Researcher: The target is a carrier domain-containing protein from Amycolatopsis: MRDFEIHALIKQLLLADNASVAELEVDGATSLATGGLELTSLELIRLLVGLEESLDIELDDEMIMNSHFGTVDDVVELVGRGLANSGRELSTTSSS

The starting antibody Fv, with heavy (HC) and light (LC) chains each numbered sequentially, is: VH: QVQLQQSGTELMRPGASVKISCKAFGYTFTDFLINWMKQRPGQGLDWIGYIVPQFGKATNNRKFKGKATLTVDRSSSTAYMELSSLTSEDSAVYYCARNREGEIELEYWGQGTLVTVSA VL: DIVLTQSPTYLAVSLGQRATISCRASESLDGSFGSFLHWYQQKPGQPPKLLIYRASNLQSGIPARFSGSGSRTDFTLTINPVETDDVATYYCQQRGILTSTFGSGTKLEIK

Backbone model:
Amino acid sequence: MRDFEIHALIKQLLLADNASVAELEVDGATSLATGGLELTSLELIRLLVGLEESLDIELDDEMIMNSHFGTVDDVVELVGRGLANSGRELSTTSSS
Amino acid sequence: QVQLQQSGTELMRPGASVKISCKAFGYTFTDFLINWMKQRPGQGLDWIGYIVPQFGKATNNRKFKGKATLTVDRSSSTAYMELSSLTSEDSAVYYCARNREGEIELEYWGQGTLVTVSA
Amino acid sequence: DIVLTQSPTYLAVSLGQRATISCRASESLDGSFGSFLHWYQQKPGQPPKLLIYRASNLQSGIPARFSGSGSRTDFTLTINPVETDDVATYYCQQRGILTSTFGSGTKLEIK
């Protein structure tokens, strides 16, 4: 699973709660808070649960507690740990 | 307007299971969480867990894993909690509660369901 | 697990006086999305009622004589002035992203 696929999934899940997300570009540097997505606590919970359901992974309290939730990349990193726990890997696309 | 109506009192024997319900009125069921709390007589509140009705997925307090199972029926806007292998320690009032719009604090509470487990 | 310690367990206050209830958390409750500490009132035979959310925000329909303050690990619910309708048990709750716990409660009585 590539980072841009996770970004797209994040945006899709957030759209279910807030149609205004359609007007935003969502990339790894996008803030989850003020000046970016401006997620409420409920929106963050629903996003994490939605990612668990959509990707068939388990995010436990220890992974969540050890995560910093500043940007979209922080969520992607968390997803990467969840995939690794299920024996799967994130793939990154590099080009130059 | 917003209301959570819980099922009635349950008189149970040790070793049995019980399923209590929490029917939601006056709002879009899948837009909110349903939390469950336990309160033994004369004691404080224990958070059991919550369920996300949109996904039918629950997160339980570690103390209640294997004891409480949270489910939903989206078509009837009803949340359920099943308590298994009942003991006297499970005798309590159980509450369901809905969060504030866009937030997680518990704004609307059901009236409570008394479960009594006696030998 | 986050432990919430309420003090005092039992509080008797004269009508018209100030009541102060403390809640101390074993870990900071502050995060990118604010303080996750909430206060509830519960009268006998009734479910809890939300008073204060996110440490200091007054819930709609709650009298202005209730207020909350604090951050990180130290939080306070203040009732000023205390009225007869305030006889109840008060609970703090931490509500993080994935977990929640309640304090042990503070029972308020009128002297």

Modeller: None of these binders has been made or tested; all structures and binding effects are predictions.

Researcher: Is the binder improved by LC F33W?

Modeller: It appears not; predicted binding hardly changes. This CDR-L1 phenylalanine rests on target L39 and L44. Tryptophan keeps both, reaches L32 and T40, and hydrogen-bonds to the L39 backbone. The patch seems to accept a larger ring without rewarding it, so phenylalanine stays.

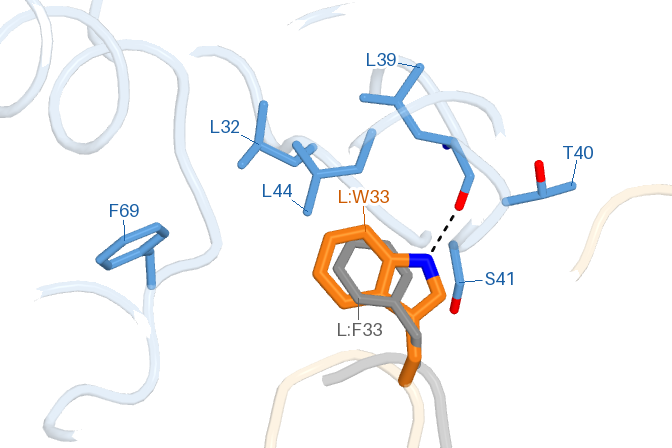
LC F33W near target L32, L39, T40 and L44, with the old side chain gray, the new one orange and target residues blue. Here and below, any dashes link polar atoms that lie close in one sampled model; a bond that most other predictions lack is treated as absent in the text.

Researcher: Is the effect of HC V52I + HC K57R + LC F33T positive, negative or null?

Modeller: Negative, as predicted. In CDR-H2, V52 and K57 both lie against target V49, with K57 also touching E52. The candidate has no reliable pose. Losing the LC ring may cost hydrophobic contact, but no edit can be singled out.

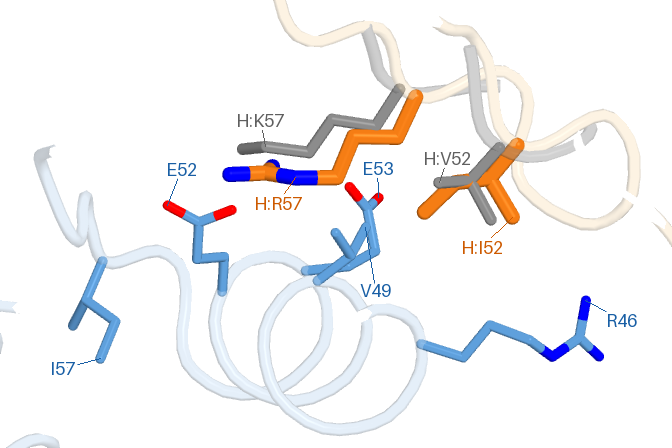
HC K57R and V52I, overlaid on the starting pose, near target V49, E52 and E53.

Researcher: How does HC D31T compare: better, worse or a tie?

Modeller: A predicted tie. Either side chain at this CDR-H1 position only grazes target L42 and R46, so the charge seems to matter little.

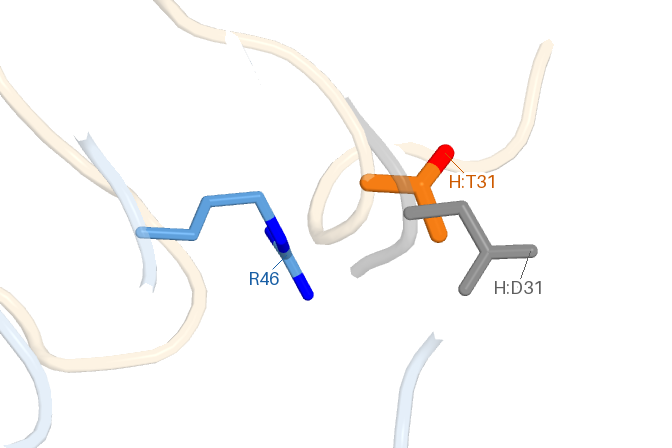
HC D31T beside target R46.

Researcher: Does HC V52N + HC G102K + LC I97L reduce affinity?

Modeller: Yes, predicted affinity drops sharply. In the current lead, HC V52 covers target V49, the HC G102 backbone bonds to target T40, and LC I97 fits against target L44, I45 and I64. Polar asparagine may suit valine's greasy spot poorly, but the pose is too uncertain to tell.

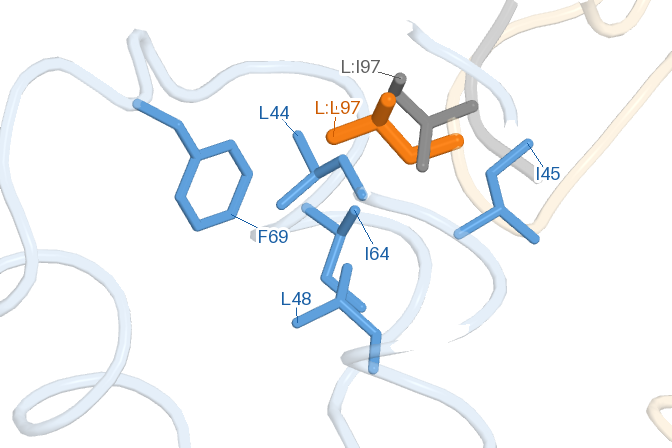
LC I97L among target L44, I45, I64 and F69.

Researcher: Does HC K57F + HC E103V + LC G96S help?

Modeller: It appears not; modelled binding is much weaker, with no dependable pose. HC E103 and LC G96 only skim the target, whereas HC K57 sits on target V49 and acidic E52. Losing its charge is a plausible cause, though not isolated here.

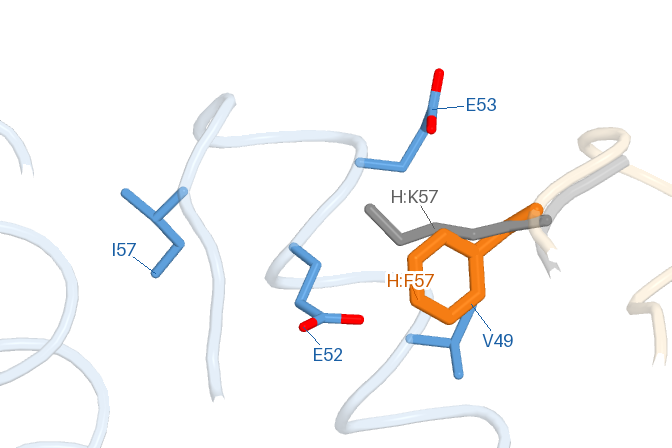
HC K57F, overlaid on the starting pose, near target V49, E52 and E53.

Researcher: Which way does HC Q54K + HC F55Y + LC S32D move affinity?

Modeller: Upward, by prediction, making this the current lead. HC 54 trades a hydrogen bond to target R46 for a salt bridge with D17, despite R46's like charge nearby. HC Y55 keeps the ring's contacts with target G50 and E53 and adds V49. LC 32 remains peripheral, and LC I97 leaves target I64. The CDR-H2 changes may explain the gain, but the edits share the credit.

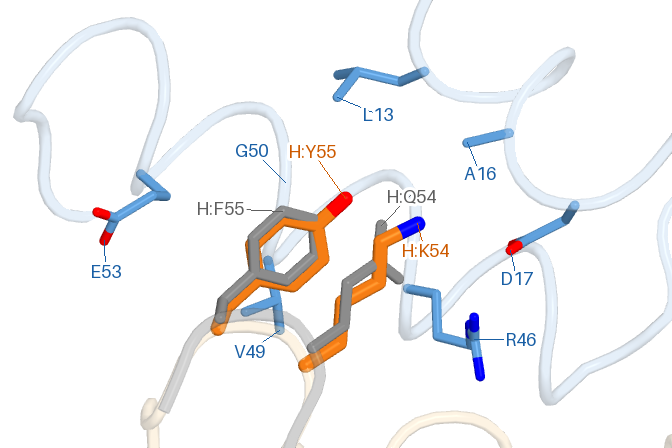
HC F55Y and Q54K near target D17, R46, V49, G50 and E53.

Researcher: Is HC K57F alone better, worse or a tie?

Modeller: Far worse in the prediction, and no convincing pose emerges. In the current lead, this lysine lies on target V49 and forms a salt bridge with E53. Phenylalanine offers bulk but no charge, which probably suits this acidic stretch of helix badly.

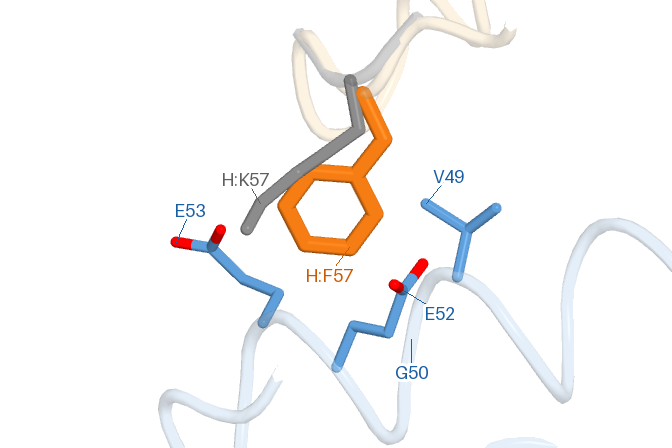
HC K57F, overlaid on the lead's pose, near target V49, E52 and E53.

Researcher: Does HC G102K alone lower affinity?

Modeller: No, it raises predicted affinity and joins the current lead. This CDR-H3 position keeps its backbone hydrogen bond to target T40, while framework HC K65 gains a salt bridge with target D61. The lysine's own contacts don't explain the gain. Its earlier appearance in a much weaker combination evidently masked a useful edit.

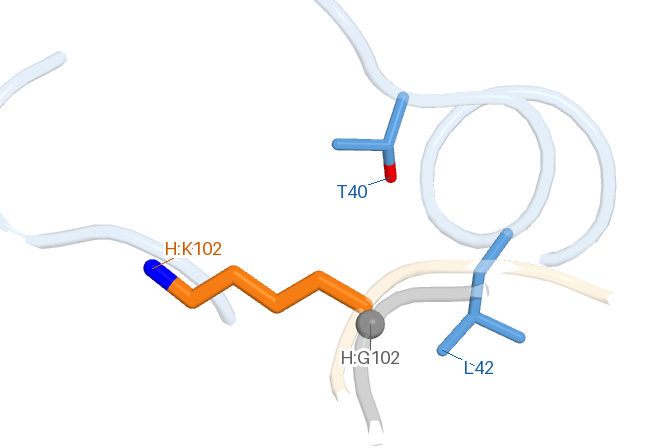
HC G102K near target T40 and L42.

Researcher: Is HC D31N an improvement?

Modeller: It appears not; computed binding is about level. Asparagine brushes target L42 and R46 just as aspartate does, and is not kept.

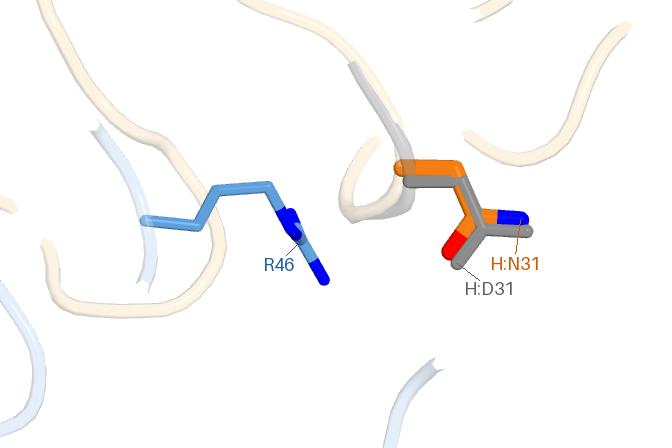
HC D31N beside target R46.

Researcher: What is the effect of HC F32I + HC E103D + LC F33L?

Modeller: Negative, in the model. HC 32 loses its faint contact with target R46, while HC D103 gains hydrogen bonds to the backbone of target S41 and L42. At LC 33, leucine gives up target L32, L39, S41 and L44 for F69 alone. That lost packing may outweigh the new bonds.

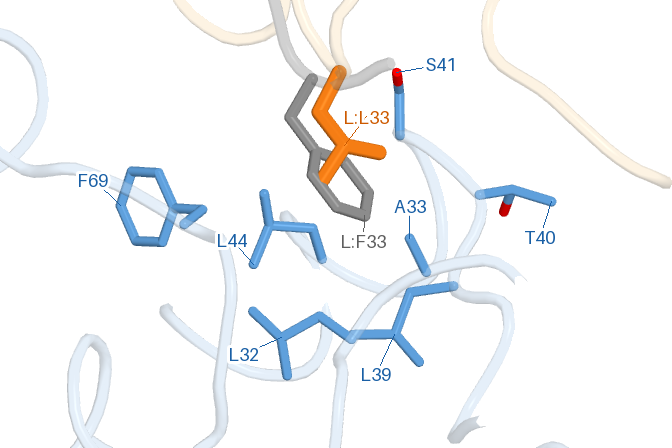
LC F33L near target L32, L39, L44 and F69.

Researcher: Better, worse or a tie for HC Y50W + HC K54T + LC I97V?

Modeller: Worse, as computed. HC W50 covers target I45 as tyrosine does. HC T54 hydrogen-bonds to target R46 but gives up the D17 salt bridge. The shorter LC V97 keeps target L44 and exchanges I45 for I64 and F69. HC K65 also loses its bridge, so several losses could contribute.

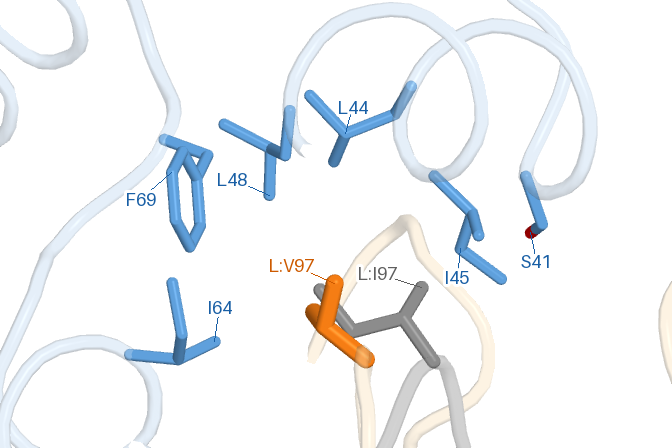
LC I97V among target L44, I45, I64 and F69.

Researcher: Does HC L106P + LC R95M + LC T99S weaken binding?

Modeller: No, predicted binding strengthens, and this becomes the current lead. None of these CDR3 positions touches the target consistently, before or after. Elsewhere, HC K57 gains a salt bridge with target E52 and HC K102 settles against target T40, while HC V52 loosens from target V49 and HC K54 loses target D17. The edits may act indirectly through loop shape.

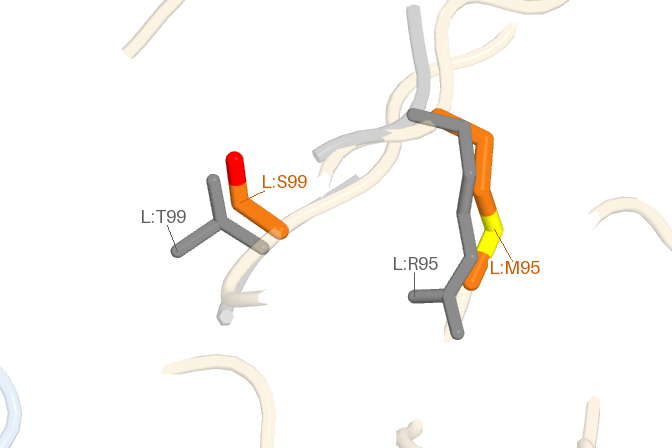
LC T99S and R95M, with no target residue close enough to draw.

Researcher: Does HC V52W + HC K57Y + HC K102Q improve things?

Modeller: It appears not; predicted binding falls steeply. Q102 adds hydrogen bonds to target T40 and L42, but Y57 loses the salt bridge with target E52. W52 reaches target L42, I45 and R46, while HC L33 and Y50 both lose I45, suggesting that tryptophan crowds them out.

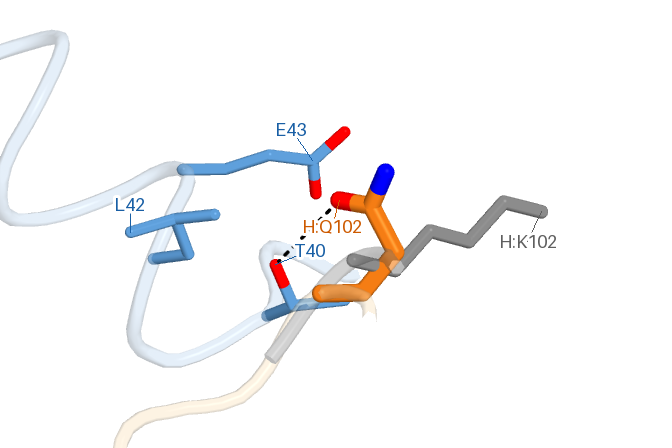
HC K102Q near target T40, L42 and E43.

Researcher: On this lead, is HC D31N positive, negative or null?

Modeller: Essentially null, by prediction. Position 31 still only grazes target L42 and R46. The bridge from HC K65 to target D61 disappears, which suggests it is dispensable.

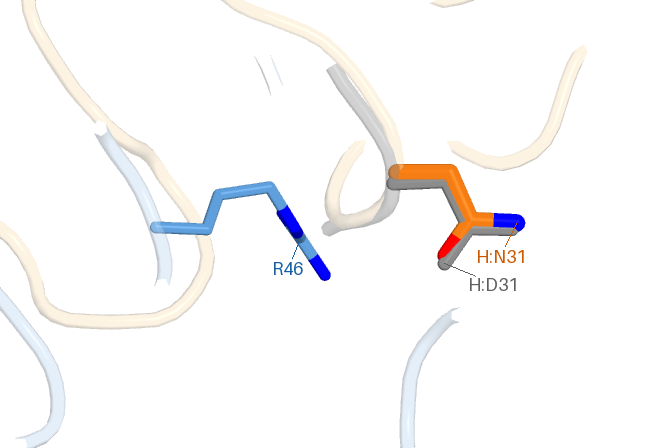
HC D31N next to target R46.

Researcher: How would you tag HC K54R?

Modeller: A computed tie, so lysine stays. Arginine restores the salt bridge with target D17 and leans on R46, but like lysine it puts a positive charge beside R46. Attraction and repulsion may roughly cancel.

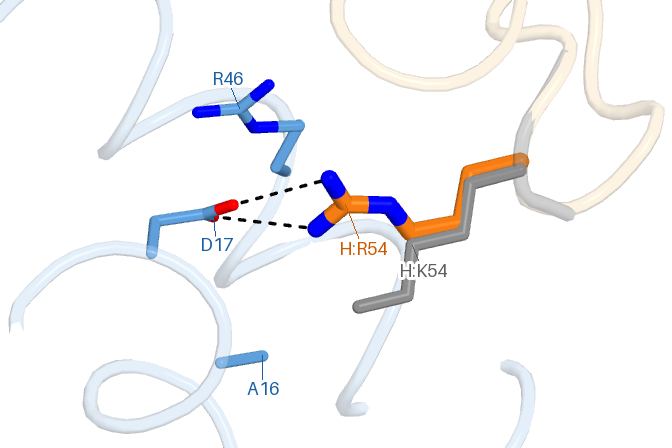
HC K54R near target A16, D17 and R46.

Researcher: Does HC Y55N + HC K57T + LC F33Y cost affinity?

Modeller: Yes, a large predicted loss. HC N55 replaces the ring's packing on target V49, G50 and E53 with hydrogen bonding to E53. HC T57 keeps target V49 but loses the E52 salt bridge. LC Y33 adds bonds to the backbone of target L32 and L39, which apparently cannot compensate.

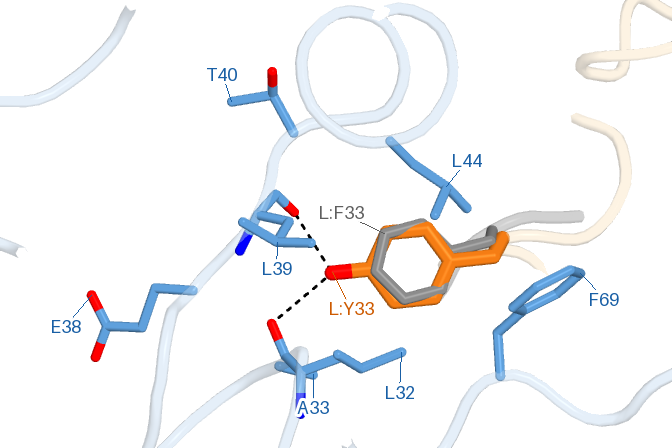
LC F33Y near target L32, A33, L39, L44 and F69.

Researcher: Which design is best overall?

Modeller: The current lead, predicted to bind far better than the start, with a confidently modelled interface. It carries HC Q54K + F55Y + G102K + L106P and LC S32D + R95M + T99S: VH: QVQLQQSGTELMRPGASVKISCKAFGYTFTDFLINWMKQRPGQGLDWIGYIVPKYGKATNNRKFKGKATLTVDRSSSTAYMELSSLTSEDSAVYYCARNREKEIEPEYWGQGTLVTVSA VL: DIVLTQSPTYLAVSLGQRATISCRASESLDGDFGSFLHWYQQKPGQPPKLLIYRASNLQSGIPARFSGSGSRTDFTLTINPVETDDVATYYCQQMGILSSTFGSGTKLEIK

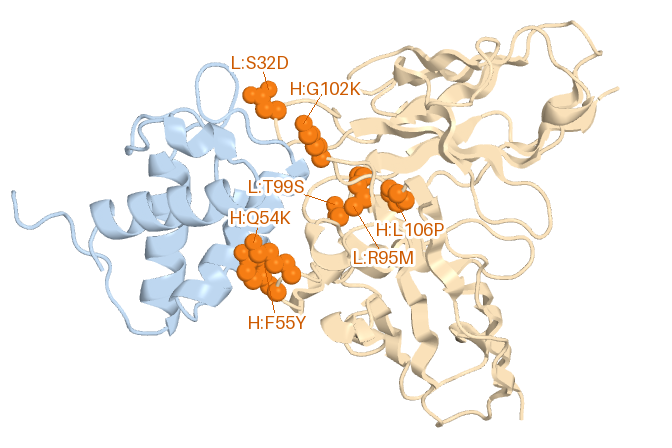
The final complex, with the target pale blue, the binder pale orange and changed side chains as orange spheres.

Researcher: What does this target want from a binder?

Modeller: The predictions favor hydrophobic cover for its helical face: HC L33, Y50 and I104 with LC I97 around target L42 and I45, and LC L98 on target I64 and M65. They favor rings at HC 55, over target V49 and G50, and at LC 33, over target L39 and L44.

Among polar contacts, they favor lysine at HC 57 beside target E52 and E53, and lysine at HC 102, its backbone bonded to target T40. HC 54 accepts lysine or arginine, and HC 31 tolerates small polar residues.

The clearest thing to avoid is phenylalanine at HC 57. Other replacements there, even arginine, and changes to HC V52 also accompany predicted losses, though only in combinations. Trading packed rings or salt bridges for extra hydrogen bonds looks unpromising.